The site on this DUF995 domain-containing protein from Rhodobacterales posed a problem of mixed chemistry. Its strands and loops placed nonpolar side chains, which favor burial, beside acidic residues and backbone groups, which need water or a hydrogen-bonding partner. An 80-residue helical minibinder, approaching with its second and fourth helices, had to accommodate both.

Target sequence: MAVAGGWMSWHSHFMRMFAFIFFALVPSLAHAAMTAEEFDAYTKGKTFIYGAGGAPYGIEQYLDNRRVRWSFVEGECQEGEWFEEDGLICFVYDTEPEPQCWSFEAGPDGLIARFENDPTEVELYEAGQSETPLICPGPDVGV

Starting binder sequence: RQLEEASENSEEYQKYKKDFIAFATEVLKKLNSKDITKEDKKEFKQIVKEFKKAAEKLEDEYVRYSYLNFLLFLLDQLNQ

The two are predicted to dock like this:
Amino acid sequence: MAVAGGWMSWHSHFMRMFAFIFFALVPSLAHAAMTAEEFDAYTKGKTFIYGAGGAPYGIEQYLDNRRVRWSFVEGECQEGEWFEEDGLICFVYDTEPEPQCWSFEAGPDGLIARFENDPTEVELYEAGQSETPLICPGPDVGV
Amino acid sequence: RQLEEASENSEEYQKYKKDFIAFATEVLKKLNSKDITKEDKKEFKQIVKEFKKAAEKLEDEYVRYSYLNFLLFLLDQLNQ
Repeated sequence: MAVAGGWMSWHSHFMRMFAFIFFALVPSLAHAAMTAEEFDAYTKGKTFIYGAGGAPYGIEQYLDNRRVRWSFVEGECQEGEWFEEDGLICFVYDTEPEPQCWSFEAGPDGLIARFENDPTEVELYEAGQSETPLICPGPDVGV
Repeated sequence: RQLEEASENSEEYQKYKKDFIAFATEVLKKLNSKDITKEDKKEFKQIVKEFKKAAEKLEDEYVRYSYLNFLLFLLDQLNQ
């Protein structure tokens, strides 16, 4: 070390600051979440079973114009739509005014969805996909 | 009017729900592991048929169709 103190201290600060900025600019955020276009292309025309912890959680059919039909294992079939907001895929059902927003990513075994209104509560996994439509009975369902 | 029904809270219904979730979990696990055999599929299809027959007797139309949608989805997966 030829020069005392100042050069080493300054060099150390630059390396830390430069490394921090460089590391911060590479975060996985840009690589993890699916865009609305990617999500629409992956899901349109299909019906998905989502699992939580390996158990069936719900089933969702993706229709044209970003319309959806959702059913829990037990409960009323819901119709709604999805839209993109702030990099999230948000669902609004005709009977539920509150948007439910998810981050989606494509994993090796299919979609992974994390509920962003409360990320600690729900994480869902694609457990299967089909072209079988979801039947939603309602006031006008006569069949 | 009075048939709006809460029978879906019966002890019999709760057992059906528990058994369905356990069965569906097993089927999905076998499908996702790619470990499922032709004999597994034959056995699973028979059990799906039994669950479907019972589901068709559920009084609440919305609950009935929620199970039928899952059972038909599973049947489609098992037929591939």

All structures and changes in binding described here came from computer prediction, and none was measured. Each round made one replacement in the parent sequence, the best design up to that point.

## Round 1: Tyr62→Phe

Binder Tyr62, in helix 4, lay against the target loop residues Glu76 and Pro137. For the binder carrying Tyr62→Phe, the predicted association was on par with that of the parent sequence, which was retained. Phenylalanine touched the same residues, suggesting that the tyrosine hydroxyl contributed little.

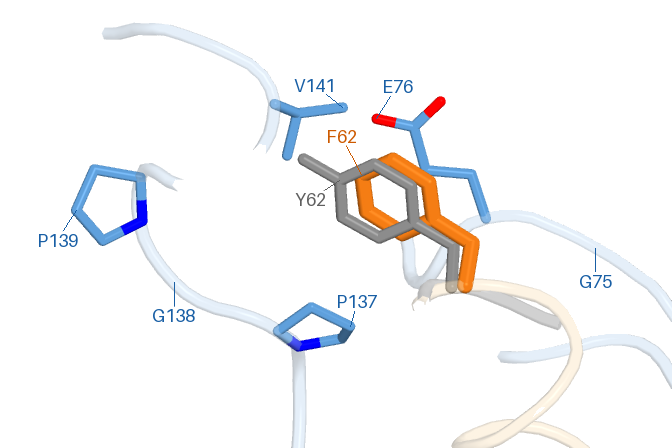
Tyr62→Phe near target Glu76 and Pro137, with the old side chain in gray, the new one in orange and target residues in blue. Each close-up shows one of several predicted models, with close polar atoms joined by dashes; some don't hold up in repeat predictions, and the text doesn't count them.

## Round 2: Val63→Lys

The binder's neighboring Val63 rested against target Glu74. When Val63→Lys was applied, modelled binding persisted essentially unchanged, and the replacement was not kept. Lysine still touched Glu74, and binder Ser66 gained a hydrogen bond to the backbone of target Phe72. No salt bridge appeared at the lysine, however: placing opposite charges side by side did not ensure that they paired.

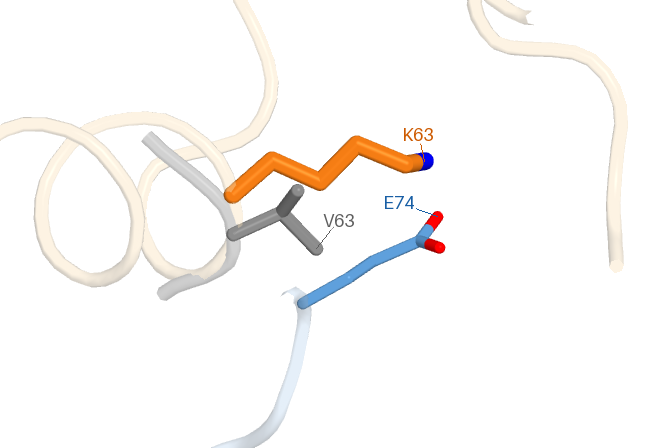
Val63→Lys beside target Glu74.

## Round 3: Phe73→Tyr

Binder Phe73, in helix 4, sat among the target strand residues Thr47, Phe48, Ile49, Ile59, Gly128, Gln129 and Ser130. Once the binder acquired Phe73→Tyr, the complex was predicted to be far less stable, and phenylalanine stayed. The variant could not be placed reliably on the target, so its contacts were unknown. Plausibly, the added hydroxyl was too bulky or too polar for this partly hydrophobic patch.

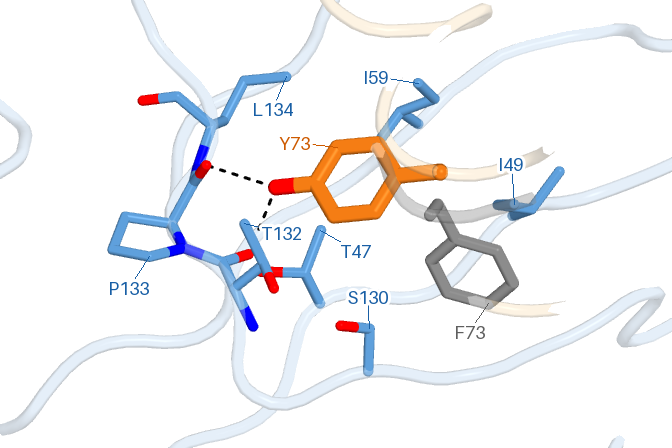
Phe73→Tyr among target Thr47, Ile49, Ile59 and Ser130.

## Round 4: Phe70→Tyr

One helical turn away, binder Phe70 contacted target Ile49, Pro56, Gly58, Ile59, Phe72 and Val73. Phe70→Tyr was expected to weaken the complex and was discarded. Tyrosine preserved those contacts and added hydrogen bonds to the target backbone at Gly58, Ile59, Ser71 and Val73. A buried hydroxyl must give up its water, and the new bonds may not have repaid that cost.

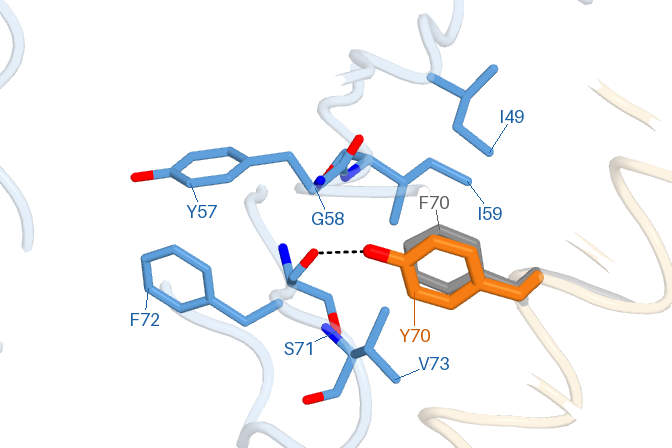
Phe70→Tyr among target Ile49, Gly58, Ile59, Ser71, Phe72 and Val73.

## Round 5: Thr25→Ile

In helix 2, binder Thr25 touched target Ala55. With Thr25→Ile, the computed association was strongly disfavored relative to the parent sequence, so threonine remained. Isoleucine reached target Gly54 as well as Ala55. The larger, wholly nonpolar side chain may have crowded this stretch of backbone, to which it could offer no hydrogen bond.

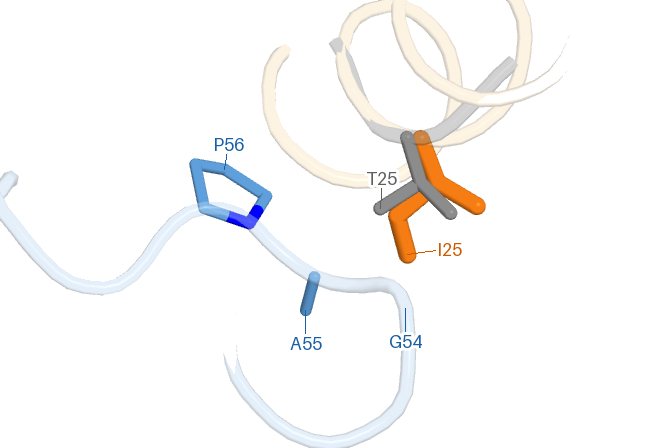
Thr25→Ile beside target Gly54, Ala55 and Pro56.

## Round 6: Tyr67→Val

Binder Tyr67, in helix 4, leaned on target Val73. When Tyr67→Val was applied, predicted binding weakened, and the parent sequence stood. The new valine only grazed its target partner, probably because it was too short to span the gap that the ring had filled.

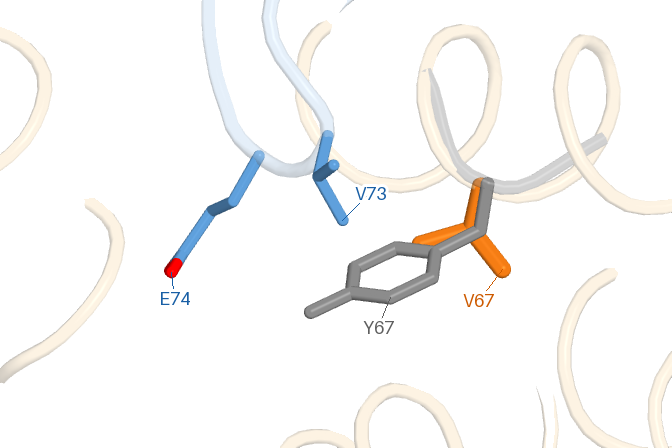
Tyr67→Val near target Val73 and Glu74.

## Round 7: Tyr62→Asp

The binder's Tyr62 still lay against target Glu76 and Pro137. With Tyr62→Asp, the modelled complex became more stable, and this variant became the parent sequence. Aspartate lost the contact with Pro137 and stayed against Glu76, bringing negative charges close together. Such an arrangement would ordinarily be repulsive, so the contacts did not explain the gain.

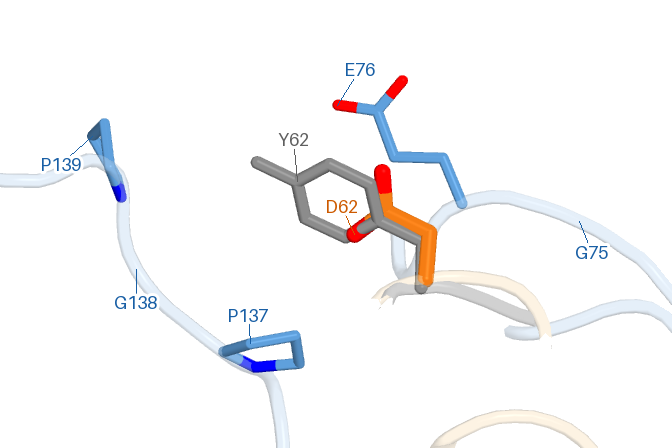
Tyr62→Asp near target Glu76 and Pro137.

## Round 8: Phe73→Val

In the new parent sequence, binder Phe73 touched target Thr47, Ile49, Ile59 and the strand from Gly128 to Ser130. Phe73→Val was expected to leave the complex about as stable as before and was not adopted. Valine reached only Ile49 and Ile59, while binder Leu74, Asp76 and Gln77 gained contacts with target Ile49, Ser130 and Gly128, respectively. Binder Thr25 lost its contact with target Ala55, and binder Asn69 its packing against target Ile135. A smaller nonpolar group seemed tolerable, perhaps because its neighbors covered part of the vacated surface.

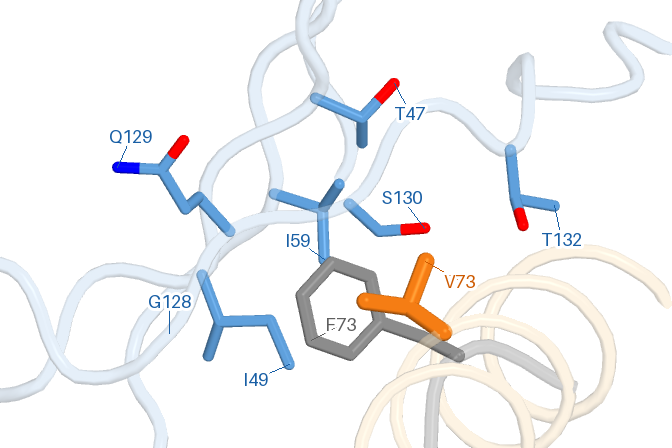
Phe73→Val among target Thr47, Ile49, Ile59 and Gly128 to Ser130.

## Round 9: Asn69→Met

Binder Asn69, in helix 4, lay along target Leu134 and Ile135 and hydrogen-bonded to the Ile135 backbone. For the binder carrying Asn69→Met, the predicted association was heavily disfavored, and the replacement was dropped. No dependable bound arrangement emerged. Although methionine might seem suited to such hydrophobic neighbors, it lacks asparagine's amide, and losing the backbone hydrogen bond was a likely cause.

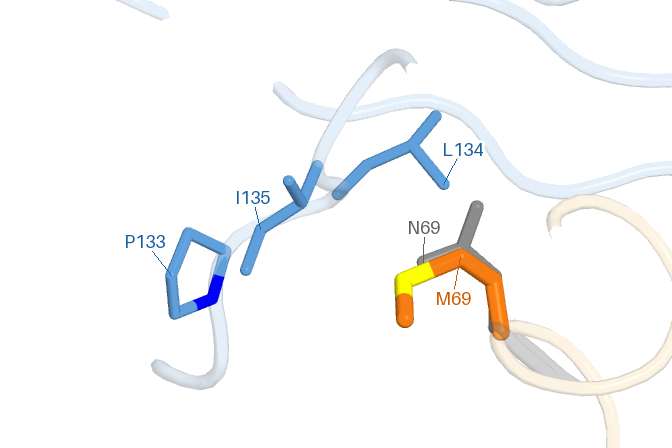
Asn69→Met beside target Pro133, Leu134 and Ile135.

## Round 10: Thr25→Ser

Binder Thr25 rested against target Ala55 in this parent sequence too. When Thr25→Ser was applied, computed binding held roughly steady, and threonine was retained. Serine exchanged the Ala55 contact for a hydrogen bond to the backbone of target Gly54. Taken with the isoleucine result, this suggested that the position suited a small side chain bearing a hydroxyl.

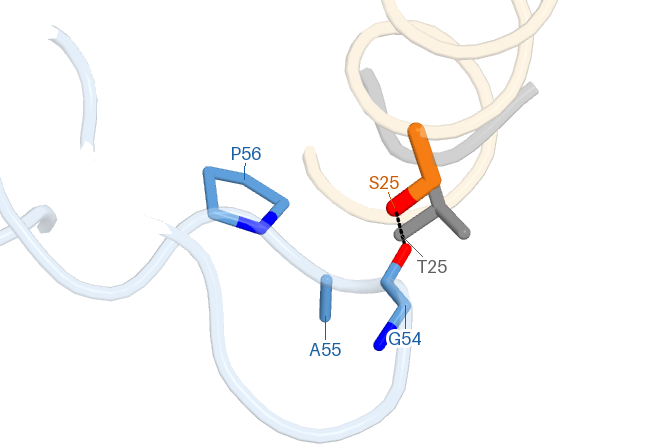
Thr25→Ser beside target Gly54, Ala55 and Pro56.

## Round 11: Lys17→Arg

Binder Lys17, in helix 2, lay against target Glu74 and formed a salt bridge with it. After Lys17→Arg, the complex was predicted to be about as stable as before, so lysine stayed. Arginine maintained the salt bridge without the accompanying packing. Either positive group apparently served.

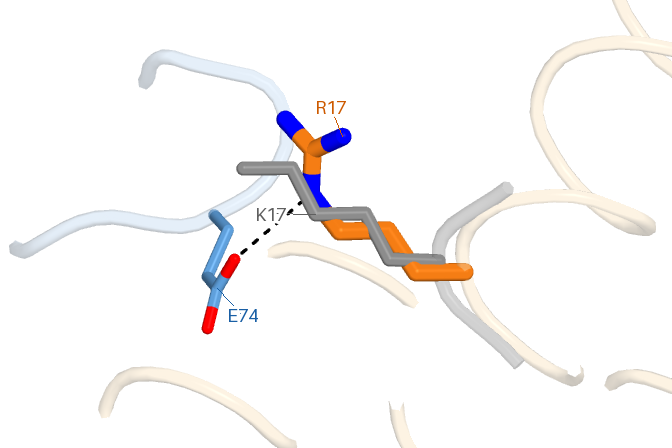
Lys17→Arg beside target Glu74.

## Round 12: Glu8→Trp

Binder Glu8, in helix 1, made no lasting contact with the target. Glu8→Trp was expected to leave the strength of the complex much the same and was not carried forward. Tryptophan likewise found no consistent partner, which probably explained its indifference. Elsewhere, binder Leu28 gained a contact with target Pro56, and binder Asn69 ceased to pack against target Ile135.

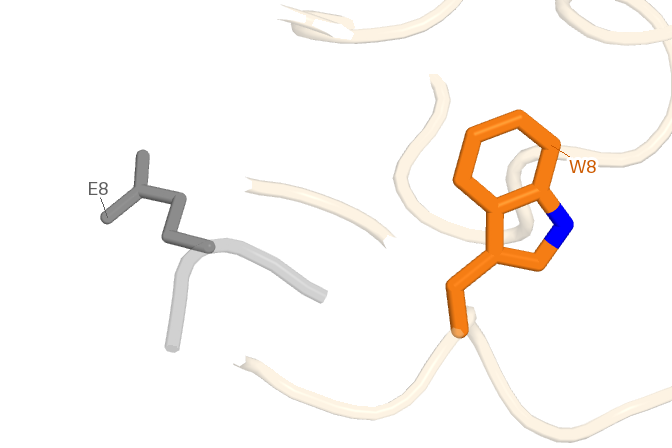
Glu8→Trp, with the old binder superimposed on the new pose and no target residue near enough to be drawn.

## Round 13: Phe73→Tyr

This replacement was now made in the parent sequence containing Asp62, where binder Phe73 touched target Thr47, Ile49, Ile59 and Gly128 to Ser130. The variant's modelled association was strongly disfavored, and the parent sequence was kept. Tyrosine contacted only Ile49 and Ser130. Binder Leu28 and Leu72 picked up target Pro56 and Thr132, respectively, but binder Asn32 lost its hydrogen bond to the target Ala127 backbone, and binder Val63 parted from target Glu74. Accommodating the hydroxyl may have shifted the binder across the site.

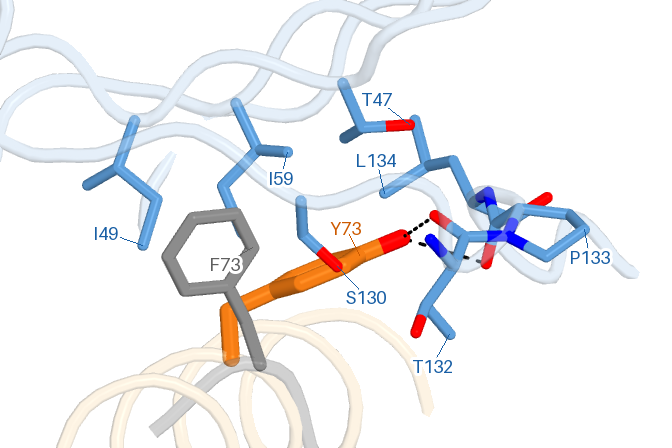
Phe73→Tyr among target Thr47, Ile49, Ile59, Ser130 and Thr132.

## Round 14: Phe70→Ile

The ring of binder Phe70 lay among target Ile49, Pro56, Gly58, Ile59, Phe72 and Val73. When Phe70→Ile was applied, predicted binding strengthened, and the variant became the parent sequence. Isoleucine touched only Ile59, and binder Phe20, Ala24 and Thr25 lost their respective contacts with target Val73, Pro56 and Ala55. In exchange, Thr25 hydrogen-bonded to the backbone of target Gly54, while binder Ser66 met target Glu74 and bonded to its backbone. A more compact nonpolar residue may have let the helices settle into a better position, consistent with the poorer showing of the larger, more polar tyrosine.

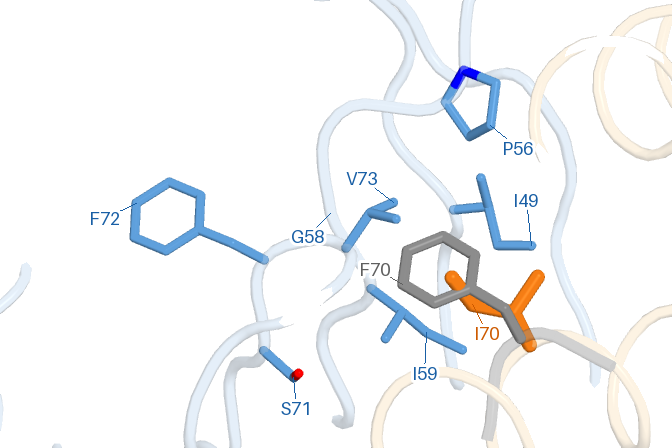
Phe70→Ile among target Ile49, Pro56, Gly58, Ile59, Phe72 and Val73.

## Round 15: Thr25→Ser

Binder Thr25 now formed a hydrogen bond to the backbone of target Gly54. With Thr25→Ser, the computed complex was about as stable as before, and threonine again remained. Serine made the same bond, although binder Gln77 lost contact with target Ser130. The threonine methyl group thus appeared dispensable.

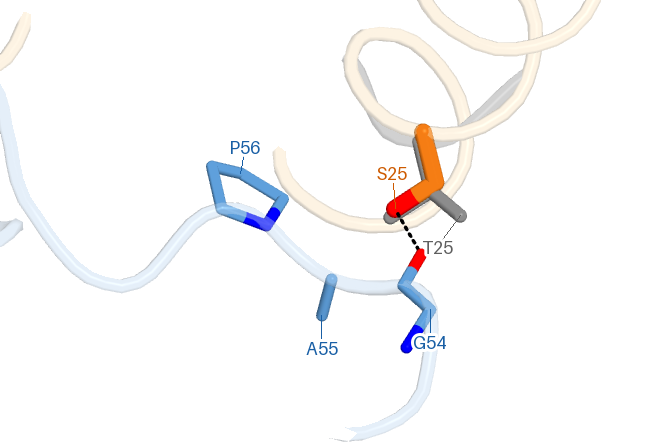
Thr25→Ser near target Gly54, Ala55 and Pro56.

## Round 16: Lys18→Ala

Binder Lys18, in helix 2, had no persistent partner on the target. Lys18→Ala was expected to leave the complex essentially unchanged and was not kept. Alanine also stayed clear of the target, so the lost charge presumably had little role at the interface.

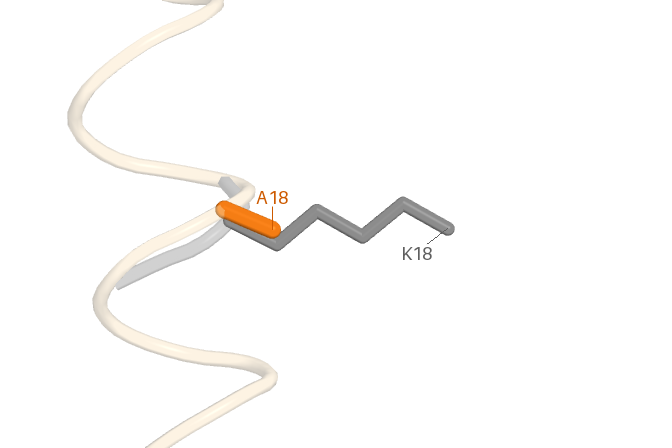
Lys18→Ala, with no target residue close enough to be drawn.

## Round 17: Phe73→Tyr

With Ile70 in place, binder Phe73 contacted target Thr47, Phe48, Ile49, Ile59 and Gly128 to Ser130. For the binder carrying Phe73→Tyr, the predicted association fell far below that of the parent sequence, and the replacement was rejected. Tyrosine lost Thr47 and Phe48 but kept the other contacts and hydrogen-bonded to the Gln129 backbone. That bond apparently did not offset the poor fit of a hydroxyl-bearing ring, which had fared badly in every background tested.

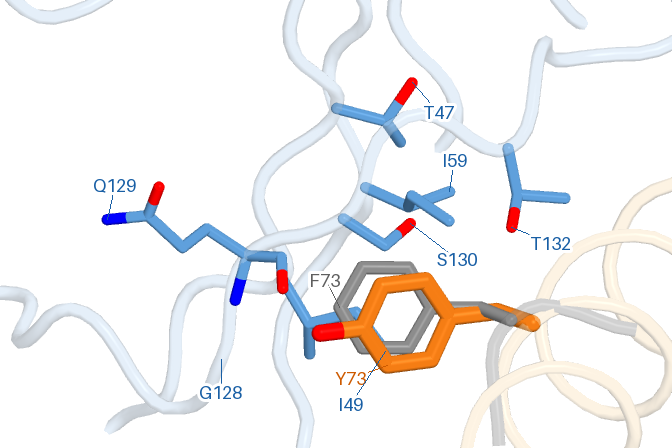
Phe73→Tyr among target Thr47, Ile49, Ile59 and Gly128 to Ser130.

## What the predictions favored

The best design carried Tyr62→Asp and Phe70→Ile. It was predicted to bind far better than the starting binder, and its interface was modelled with confidence.

Final binder sequence: RQLEEASENSEEYQKYKKDFIAFATEVLKKLNSKDITKEDKKEFKQIVKEFKKAAEKLEDEDVRYSYLNILLFLLDQLNQ

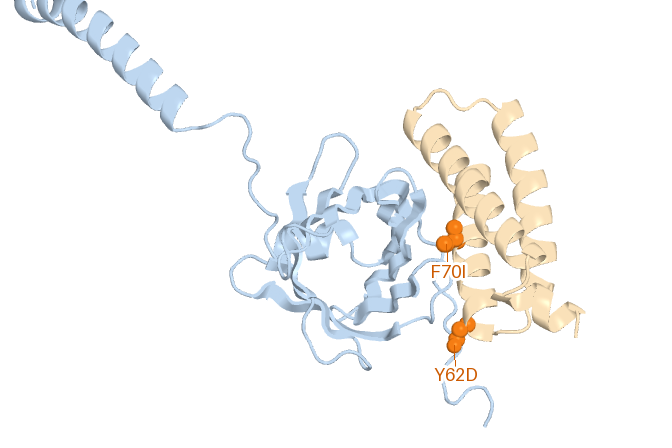
The final complex, with the target in pale blue, the binder in pale orange and the side chains that differ from the start as orange spheres.

The predictions favored nonpolar side chains at binder positions 70 and 73, facing the target patch around Ile49 and Ile59. Isoleucine outperformed phenylalanine at 70, while either phenylalanine or valine served at 73. Tyrosine at binder position 67 did better than the shorter valine.

Around this core, the favored residues were polar: binder Asn69 for the backbone of target Ile135, threonine or serine at binder position 25 for the backbone of target Gly54, and lysine or arginine at binder position 17 for target Glu74. Binder Tyr13 and Ser66 also hydrogen-bonded to Glu74, although neither was varied. Aspartate was preferred to an aromatic ring at binder position 62, for reasons that remained unclear, and the replacements at 8, 18 and 63 made little difference.

The choices to avoid, by these predictions, were tyrosine at binder positions 70 and 73, even where it formed new hydrogen bonds, and bulkier nonpolar residues in place of the small polar ones at 25 and 69.